# Antibody mutations against a lipocalin-like domain-containing protein

Target, a lipocalin-like domain-containing protein: MPIAGQWTYRSYLNNPELVDGDANRALSLIFGEGVFTLETPSPDTVVGTLDMGGGYVLDLKGKITRDPQGPTLVAMNGYGRAGSPTDGWEYDYHAWPGYLWPKAVHQVPSLLGTTIRAKPHNGEPAGVTASFIAVRQ

Starting antibody Fv, numbered sequentially along each chain: VH: QVQLVQSGAEVKKPGASVKVSCKAFGYLSLNGKMHWVRQAPGQGLEWVGWISLLYGTTNYAQKFQGRVTMTRDTSISTAYMELSRLRSDDTAVYYCARPIWPSEFMSIWGQGTMVTVSS VL: DIQMTQSPSSVSASVGDRVTIACRASESIRSFLNWYQQRPGKAPQLLIYAASYLESGVPSRFSGSGSGTDFTLTINSLQPEDFATYYCQQDYDDTPTFGGGTKLEIK

The predicted pose of the binder on its target:
């Protein structure tokens, strides 16, 4: 599965409480939303951006670890842009491609993973994590 | 579609306490802070403090240390600010305000709660 | 605490005028400066964040500039609805502070 391309990214707080079908509580779990735009300059590298709108952009650099006997790992570091709303931000992203079913009908490829705030910003602490899904556009 | 609705106006005597509530309607991420800002009649905006909605940790302006307590109840999407040992110069409109992701800014404001402290 | 100083404290202008409001920080806040509009009897509304980024829905006649310690809000072609008080606010550290406000009066 190609990693390069655009992916709709959404992350969620790992709050285990059931939402019991309450739409507002379900939506309150959203941590972030944006678009990954990824390029693979070599088989083992990934570069790109996470664009969250309103000038909120992270520049991504990372590596792709391919294992013939296991899942591909995509590991990216995200850096904010000086003079922008993301100035001084750092987030890390680890993801695996979602399982592709041999008999699926029009399965949308996905990246499944976690993110961590690597540095504090705007009074928010480092170490906060969320789970994310990115679906191929 | 996200709205912050605050409790109604309060009239208090000096030395009393007041607790103002701020309830979120619509969807609201737990990632972020609820700020409290006050405005005395005819005066500018003054930051009182914030509470982390996810962690419940607080940061208060030094002027209010020891007199203000901020809490939240995530099960009902409500934040609270309690100010004790009220003085006449605490008479103000008290606002709650918070960001919408990815912003860290006060992009959504409640309608304000007038607190009047008089003998 | 980082001190925010606004000037002028008030200004009178006519519809169609260009108005500029200044805000100065007591130390560098890089670009972490927000602008708010408050109409009489209403809660403040965010206009500009990170010194120069317009909040969604804000008319393009509003613009912000500056970095470090000196910042400006500019309103091009003033409209009657722009009668309000404007506040700057630093967002550089975890203790936000507001400027004293600038009251804009429409003649």
């Amino acid at each position: 599965m190609p990693i390069a391309g655009q992916w709709t990214y959404r992350s969620y707080l790992n709050n285990p409480e059931l939402v019991d079908g309450d739409a507002n509580r379900a939506l309150s779990l959203i941590f972030g939303e944006g678009v990954f735009t990824l390029e693979t300059p070599s088989p083992d590298t990934v570069v790109g951006t996470l664009d969250m709108g309103g000038g909120y952009v992270l520049d991504l650099k990372g590596k792709i670890t391919r294992d013939p006997q296991g899942p591909t790992l995509v590991a990216m570091n995200g850096y904010g842009r000086a003079g922008s709303p993301t100035d001084g931000w750092e987030y890390d992203y680890h993801a695996w491609p979602g399982y592709l079913w041999p008999k699926a009908v029009h399965q949308v490829p996905s990246l499944l993973g976690t993110t961590i705030r690597a540095k504090p910003h705007n009074g928010e602490p480092a170490g906060v994590t969320a789970s994310f899904i990115a679906v191929r556009q | 579609q996200v709205q912050l609705v605050q409790s109604g106006a309060e009239v208090k005597k000096p030395g009393a306490s007041v607790k103002v509530s701020c309830k979120a309607f619509g969807y609201l991420s737990l990632n972020g802070k609820m700020h409290w800002v006050r405005q005395a009649p005819g005066q500018g905006l003054e930051w009182v403090g914030w509470i982390s909605l996810l962690y419940g940790t607080t940061n208060y302006a030094q002027k209010f240390q020891g007199r203000v307590t901020m809490t939240r109840d995530t099960s009902i999407s409500t934040a609270y600010m309690e100010l004790s040992r009220l003085r006449s110069d605490d008479t103000a409109v008290y606002y709650c305000a918070r960001p919408i992701w990815p912003s860290e800014f006060m992009s959504i404001w409640g309608q304000g709660t007038m607190v009047t402290v008089s003998s | 605490d980082i001190q925010m100083t606004q000037s002028p404290s008030s200004v009178s202008a006519s519809v169609g005028d260009r108005v500029t409001i200044a805000c100065r920080a007591s130390e560098s806040i890089r670009s972490f400066l927000n602008w708010y509009q408050q109409r009489p009897g209403k809660a403040p509304q965010l206009l500009i964040y990170a010194a120069s980024y317009l909040e969604s829905g804000v008319p393009s006649r509003f613009s912000g500039s500056g970095s470090g310690t000196d910042f400006t809000l500019t309103i091009n072609s003033l409209q009657p609805e722009d009668f309000a008080t404007y506040y700057c606010q630093q967002d550089y550290d975890d203790t936000p502070t507001f400027g004293g406000g600038t009251k804009l009066e429409i003649k």

All structures and outcomes here are computed predictions that no experiment has verified.

## 1. H:W101F and H:P102G

In the heavy chain (H:), CDR-H3 residue H:Trp101 rests against target Phe31, Gly32, Glu33 and Met52, and H:Pro102 against Met52 and Tyr56 (target residues carry no prefix). What happens when they become phenylalanine and glycine?

Result: The predicted effect is strongly negative, and the start remains the incumbent. No reliable bound structure emerges, so contacts cannot explain the loss. A smaller ring and a floppier loop may both contribute.

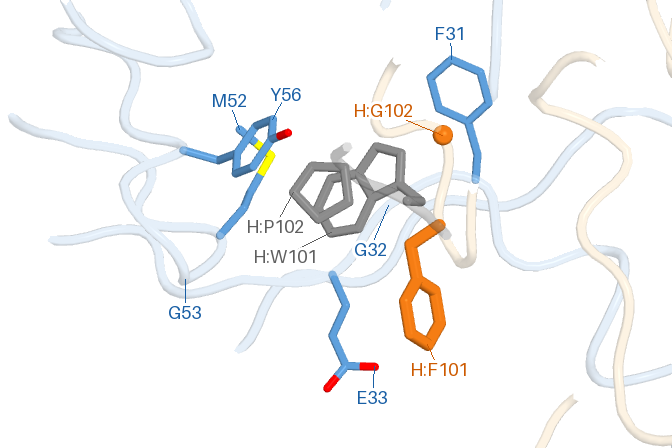
H:W101F and H:P102G near Phe31, Met52 and Tyr56, with old side chains gray, new ones orange and target residues blue. Dashes in these pictures mark polar contacts in a single prediction; the description keeps to bonds found in a majority of the models.

## 2. H:W101Q and L:S31Y

H:Trp101 covers the Phe31 patch, while L:Ser31, in CDR-L1 of the light chain (L:), grazes Gly83. How do glutamine and tyrosine fare in their places?

Result: This design is predicted to bind more weakly. The tyrosine settles against Gly83, but the glutamine hardly reaches Phe31. Lost hydrophobic contact is a plausible cause, though the mutations are not separated.

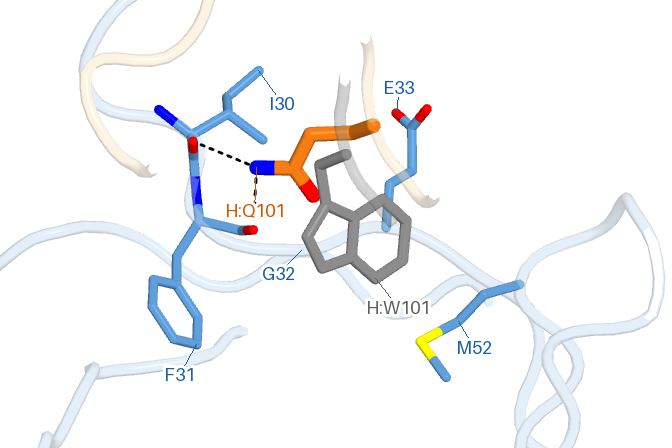
H:W101Q beside Phe31, Gly32, Glu33 and Met52.

## 3. H:Y55F

H:Tyr55 in CDR-H2 leans on Val128. What does removing its hydroxyl do?

Result: The modelled interaction gets stronger, making this the incumbent. Phenylalanine touches Pro125 as well as Val128, although the backbone hydrogen bond between H:Leu30 and Ser28 disappears. A less polar ring may suit these nonpolar partners.

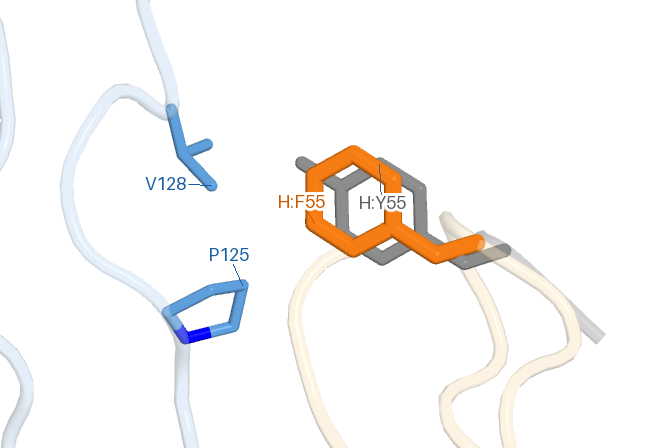
H:Y55F beside Pro125 and Val128.

## 4. H:F105H

H:Phe105 in CDR-H3 only brushes Tyr56. What if it becomes histidine?

Result: The predicted effect is positive, and the mutation joins the incumbent. Histidine hydrogen-bonds to Tyr56, which a phenyl ring cannot do, and this probably explains the gain. H:Leu30 also recovers its bond to Ser28, and H:Trp101 gains one to the Phe31 backbone.

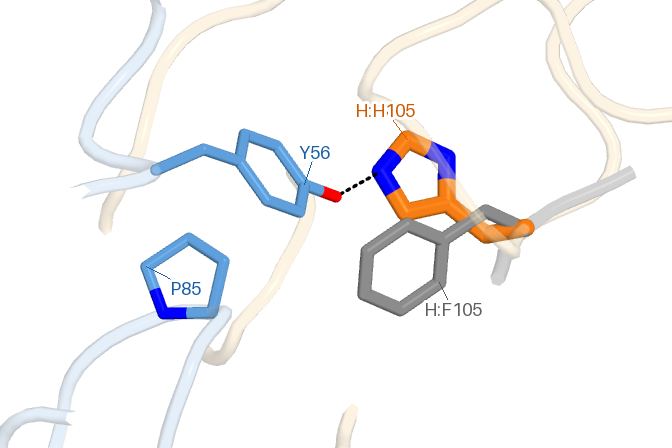
H:F105H with Tyr56 and Pro85.

## 5. H:S29F and H:F55H

H:Ser29 in CDR-H1 hydrogen-bonds to the Ile30 backbone, and H:Phe55 lies against Pro125 and Val128. What follows from making them phenylalanine and histidine?

Result: The modelled interaction gets weaker. H:Phe29 loses the hydrogen bond and merely skims Ser28, while H:His55 keeps Pro125 but leaves Val128. The neighbouring bond from H:Leu30 to Ser28 also goes. Either mutation could be responsible.

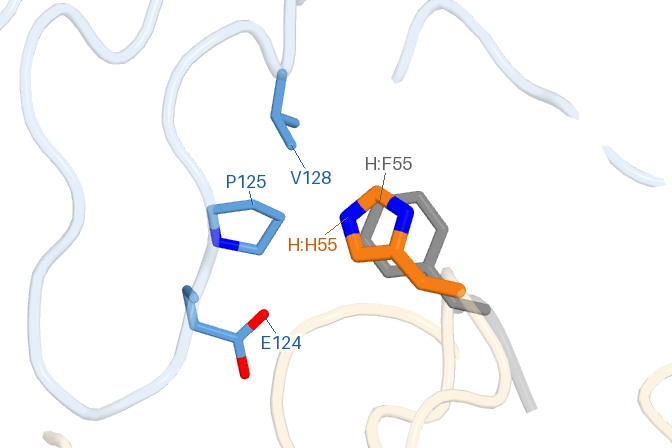
H:F55H near Glu124, Pro125 and Val128.

## 6. L:S31R

In the incumbent, L:Ser31 sits against Gly83 in a target loop. How does a long, charged arginine compare?

Result: Weaker binding is predicted. Arginine still touches Gly83 but finds no acidic partner. Elsewhere, H:Asn31 trades a hydrogen bond to Arg117 for one to the Phe31 backbone, and H:Phe55 leaves Pro125, so the cost may be indirect.

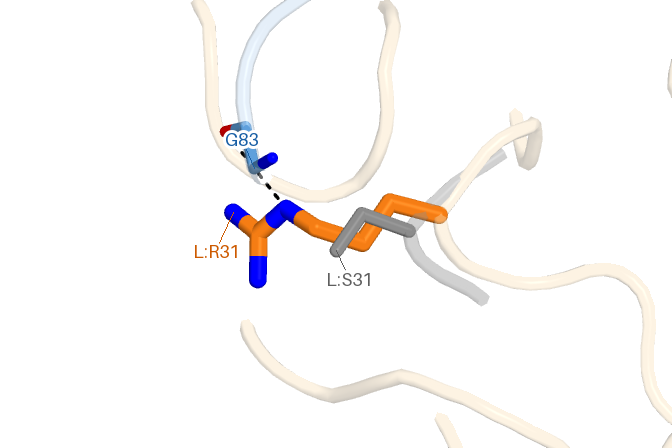
L:S31R next to Gly83.

## 7. H:P102E and H:S103Y

H:Pro102 contacts Met52 and Tyr56, and its neighbour H:Ser103 just reaches Tyr56. What do glutamate and tyrosine do here?

Result: The predicted effect is negative, despite extensive new contacts. Glutamate forms a salt bridge with Arg117 and hydrogen bonds to Tyr91 and His121, while tyrosine meets Tyr56 and Trp89. However, the proline's contact with Met52 and the salt bridge from H:Lys33 to Glu124 vanish. Those losses and the cost of burying a charge may outweigh the gains.

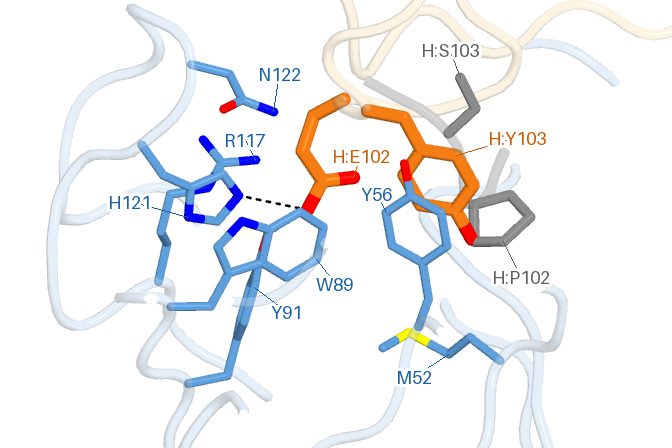
H:P102E and H:S103Y among Met52, Tyr56, Trp89, Arg117 and His121, with the old binder laid onto the new pose.

## 8. L:Y53F

L:Tyr53 in CDR-L2 lies across Gly55, Ser84 and Pro85. Does its hydroxyl matter?

Result: Predicted binding is essentially unchanged, so the incumbent stays. Phenylalanine keeps the same partners, suggesting that the ring does the work.

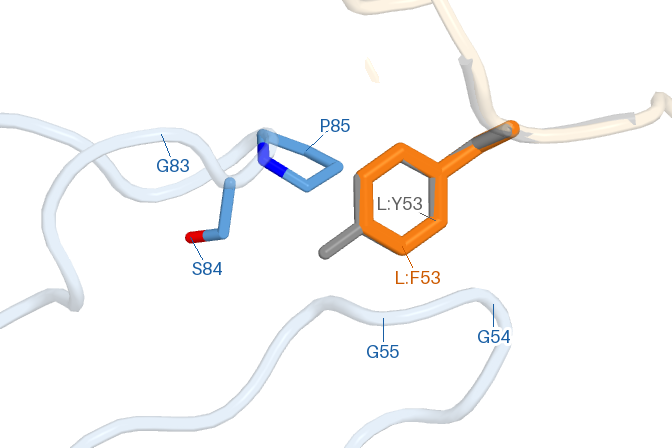
L:Y53F against Gly55, Ser84 and Pro85.

## 9. H:F55Y

H:Phe55 touches Pro125 and Val128. What if tyrosine returns, now that H:His105 is present?

Result: The predicted effect is neutral, and phenylalanine is retained. Tyrosine again touches only Val128. The advantage seen in design 3 therefore seems uncertain or dependent on context.

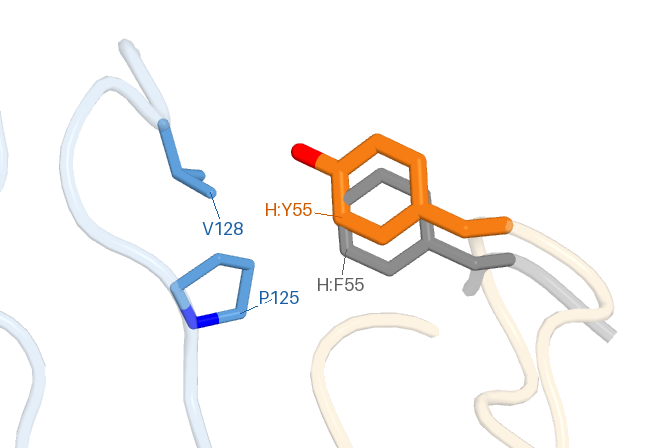
H:F55Y beside Pro125 and Val128.

## 10. L:Y49Q

Framework residue L:Tyr49 hydrogen-bonds to the Gly54 backbone and nestles against Gly54, Tyr56 and Pro85. How does glutamine perform there?

Result: The design is predicted to bind more weakly. Glutamine retains Tyr56 and Pro85 and hydrogen-bonds to Tyr56, but loses Gly54 entirely. The new bond apparently cannot replace what the ring and its hydroxyl provide.

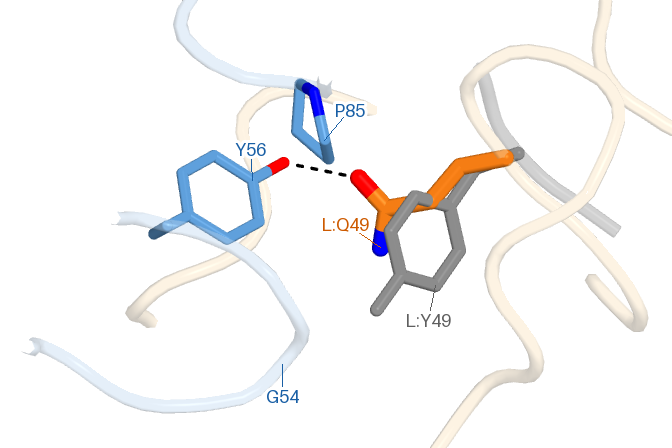
L:Y49Q with Gly54, Tyr56 and Pro85.

## 11. H:L30I and H:W101L

H:Leu30 in CDR-H1 shares a backbone hydrogen bond with Ser28. H:Trp101 contacts Phe31 and Gly32 and bonds to the Phe31 backbone. What happens with isoleucine and leucine, respectively?

Result: This design is predicted to bind more tightly and becomes the incumbent. H:Ile30 keeps the Ser28 bond and adds contact with Leu13. H:Leu101 gives up tryptophan's hydrogen bond but fits against Ile30 and Phe31. Better hydrophobic fit is a likely reason, though neither mutation can be credited alone.

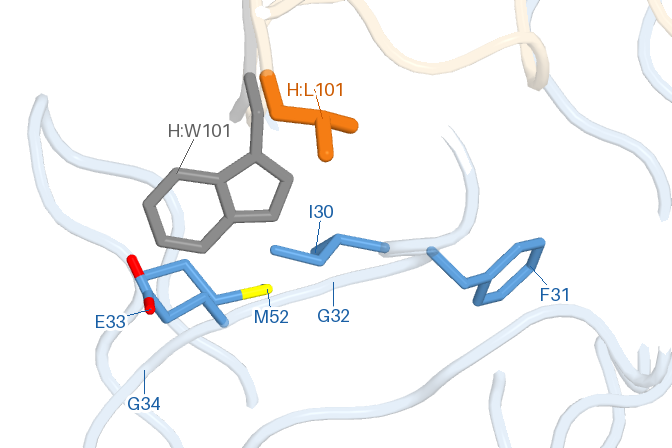
H:W101L near target Ile30, Phe31, Gly32 and Met52.

## 12. H:W50L and L:F32H

H:Trp50 in CDR-H2 lightly touches Gly123, and L:Phe32 in CDR-L1 rests on Asp87. What comes of substituting leucine and histidine?

Result: The modelled interaction weakens. Histidine stays on Asp87, but leucine has no lasting target contact, and L:Asp94 loses its hydrogen bond to Gly123. The bulky tryptophan may support nearby loops, although the histidine could also be at fault.

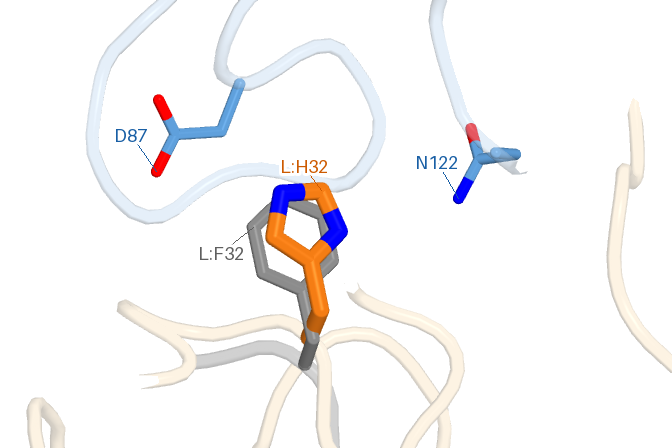
L:F32H with Asp87 and Asn122.

## 13. H:Y27F and H:P102G

H:Tyr27 in CDR-H1 meets target Leu27 and Ile30, while H:Pro102 meets Met52 and Tyr56. How do phenylalanine and glycine compare?

Result: The predicted effect is negative. Phenylalanine preserves its contacts, whereas glycine loses Met52 and scarcely reaches Tyr56, even as H:Glu104 and H:His105 engage that tyrosine further. Losing proline's packing and rigidity is the likelier cause, but it is not tested alone.

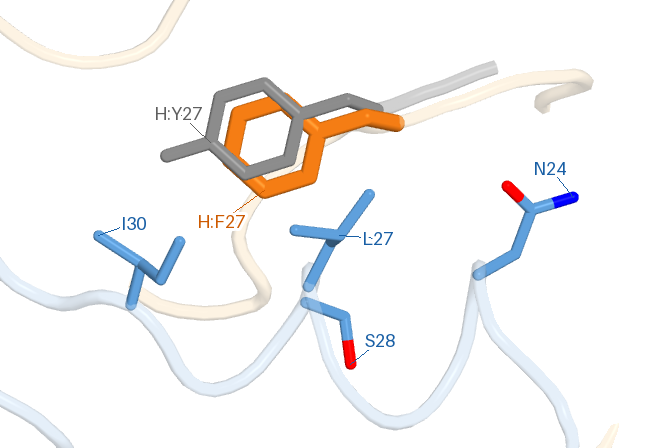
H:Y27F near target Asn24, Leu27, Ser28 and Ile30.

## 14. L:D93S and L:D94E

In CDR-L3, L:Asp93 has no consistent target partner, and L:Asp94 hydrogen-bonds to the Gly123 backbone. What if they become serine and glutamate?

Result: The modelled interaction holds about level, and the incumbent is kept. Glutamate rests against Gly123 without the hydrogen bond, suggesting that this site tolerates either arrangement.

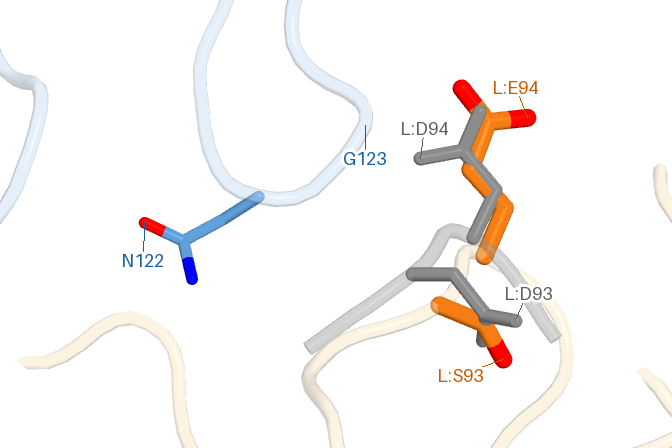
L:D94E and L:D93S with Asn122 and Gly123.

## 15. H:L28V

H:Leu28 in CDR-H1 makes only glancing contact with target Ser28. Does shortening it to valine matter?

Result: Little change is predicted, and leucine stays. Valine's contact is just as marginal, so this side chain probably contributes little.

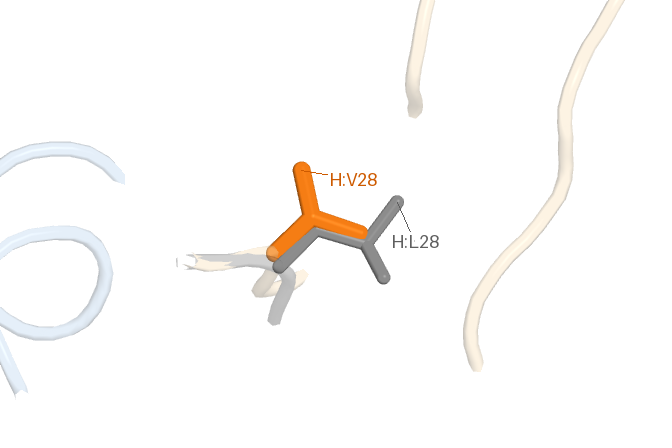
H:L28V, with no target residue close enough to be drawn.

## 16. L:Y49R

L:Tyr49 bonds to the Gly54 backbone and contacts Gly54, Tyr56 and Pro85. How does arginine fare in this spot?

Result: Binding is predicted to weaken. Arginine keeps the hydrogen bond and the Tyr56 contact but no longer lies against Gly54 or Pro85. Together with design 10, this suggests that the ring's broad packing matters beyond hydrogen bonding.

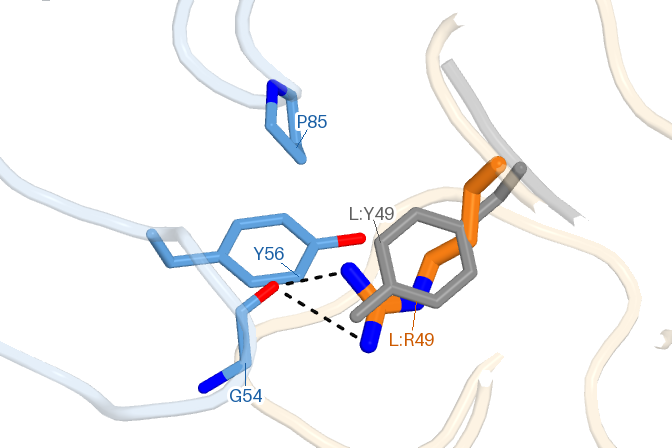
L:Y49R with Gly54, Tyr56 and Pro85.

## Which design leads overall?

Design 11, carrying H:L30I, H:Y55F, H:W101L and H:F105H, is predicted to bind far more tightly than the start, with a confidently modelled interface.

Final sequence: VH: QVQLVQSGAEVKKPGASVKVSCKAFGYLSINGKMHWVRQAPGQGLEWVGWISLLFGTTNYAQKFQGRVTMTRDTSISTAYMELSRLRSDDTAVYYCARPILPSEHMSIWGQGTMVTVSS VL: DIQMTQSPSSVSASVGDRVTIACRASESIRSFLNWYQQRPGKAPQLLIYAASYLESGVPSRFSGSGSGTDFTLTINSLQPEDFATYYCQQDYDDTPTFGGGTKLEIK

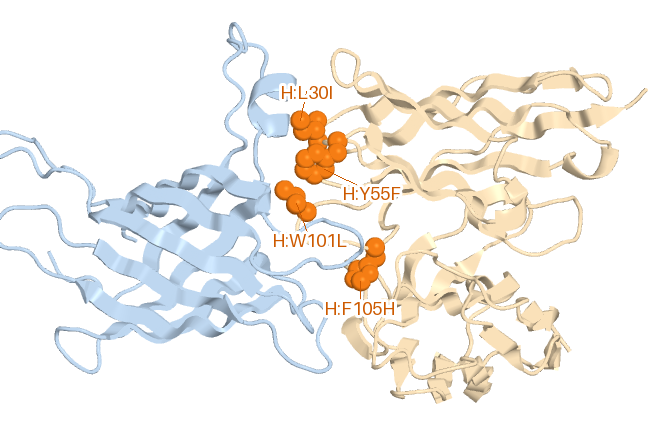
The final complex, with the target pale blue, the binder pale orange and side chains that differ from the start as orange spheres.

## What does this target want from a binder?

The predictions favor nonpolar CDR-H3 contacts with target Ile30, Phe31, Met52 and Tyr56, supplied by H:Leu101 and H:Pro102, plus a hydrogen bond from H:His105 to Tyr56. Hydrophobic H:Ile30 and H:Leu54 cover Leu13, and either phenylalanine or tyrosine at H:55 covers Val128. The Gly54 and Pro85 loops suit tyrosine at L:49 and either ring at L:53.

Polar contacts complete the modelled interface: H:Ser29 bonds to the target backbone, while H:Lys33 and L:Arg30, neither of them mutated here, form salt bridges with Glu124 and Asp87. H:28, L:93 and L:94 tolerate the modest changes tried.

The predictions argue against glutamine or arginine at L:49 and arginine at L:31. On the less certain evidence of paired mutations, they also discourage replacing H:Pro102, or placing glutamine at H:101 or a bulky ring at H:29. Extra hydrogen bonds do not reliably repay lost packing.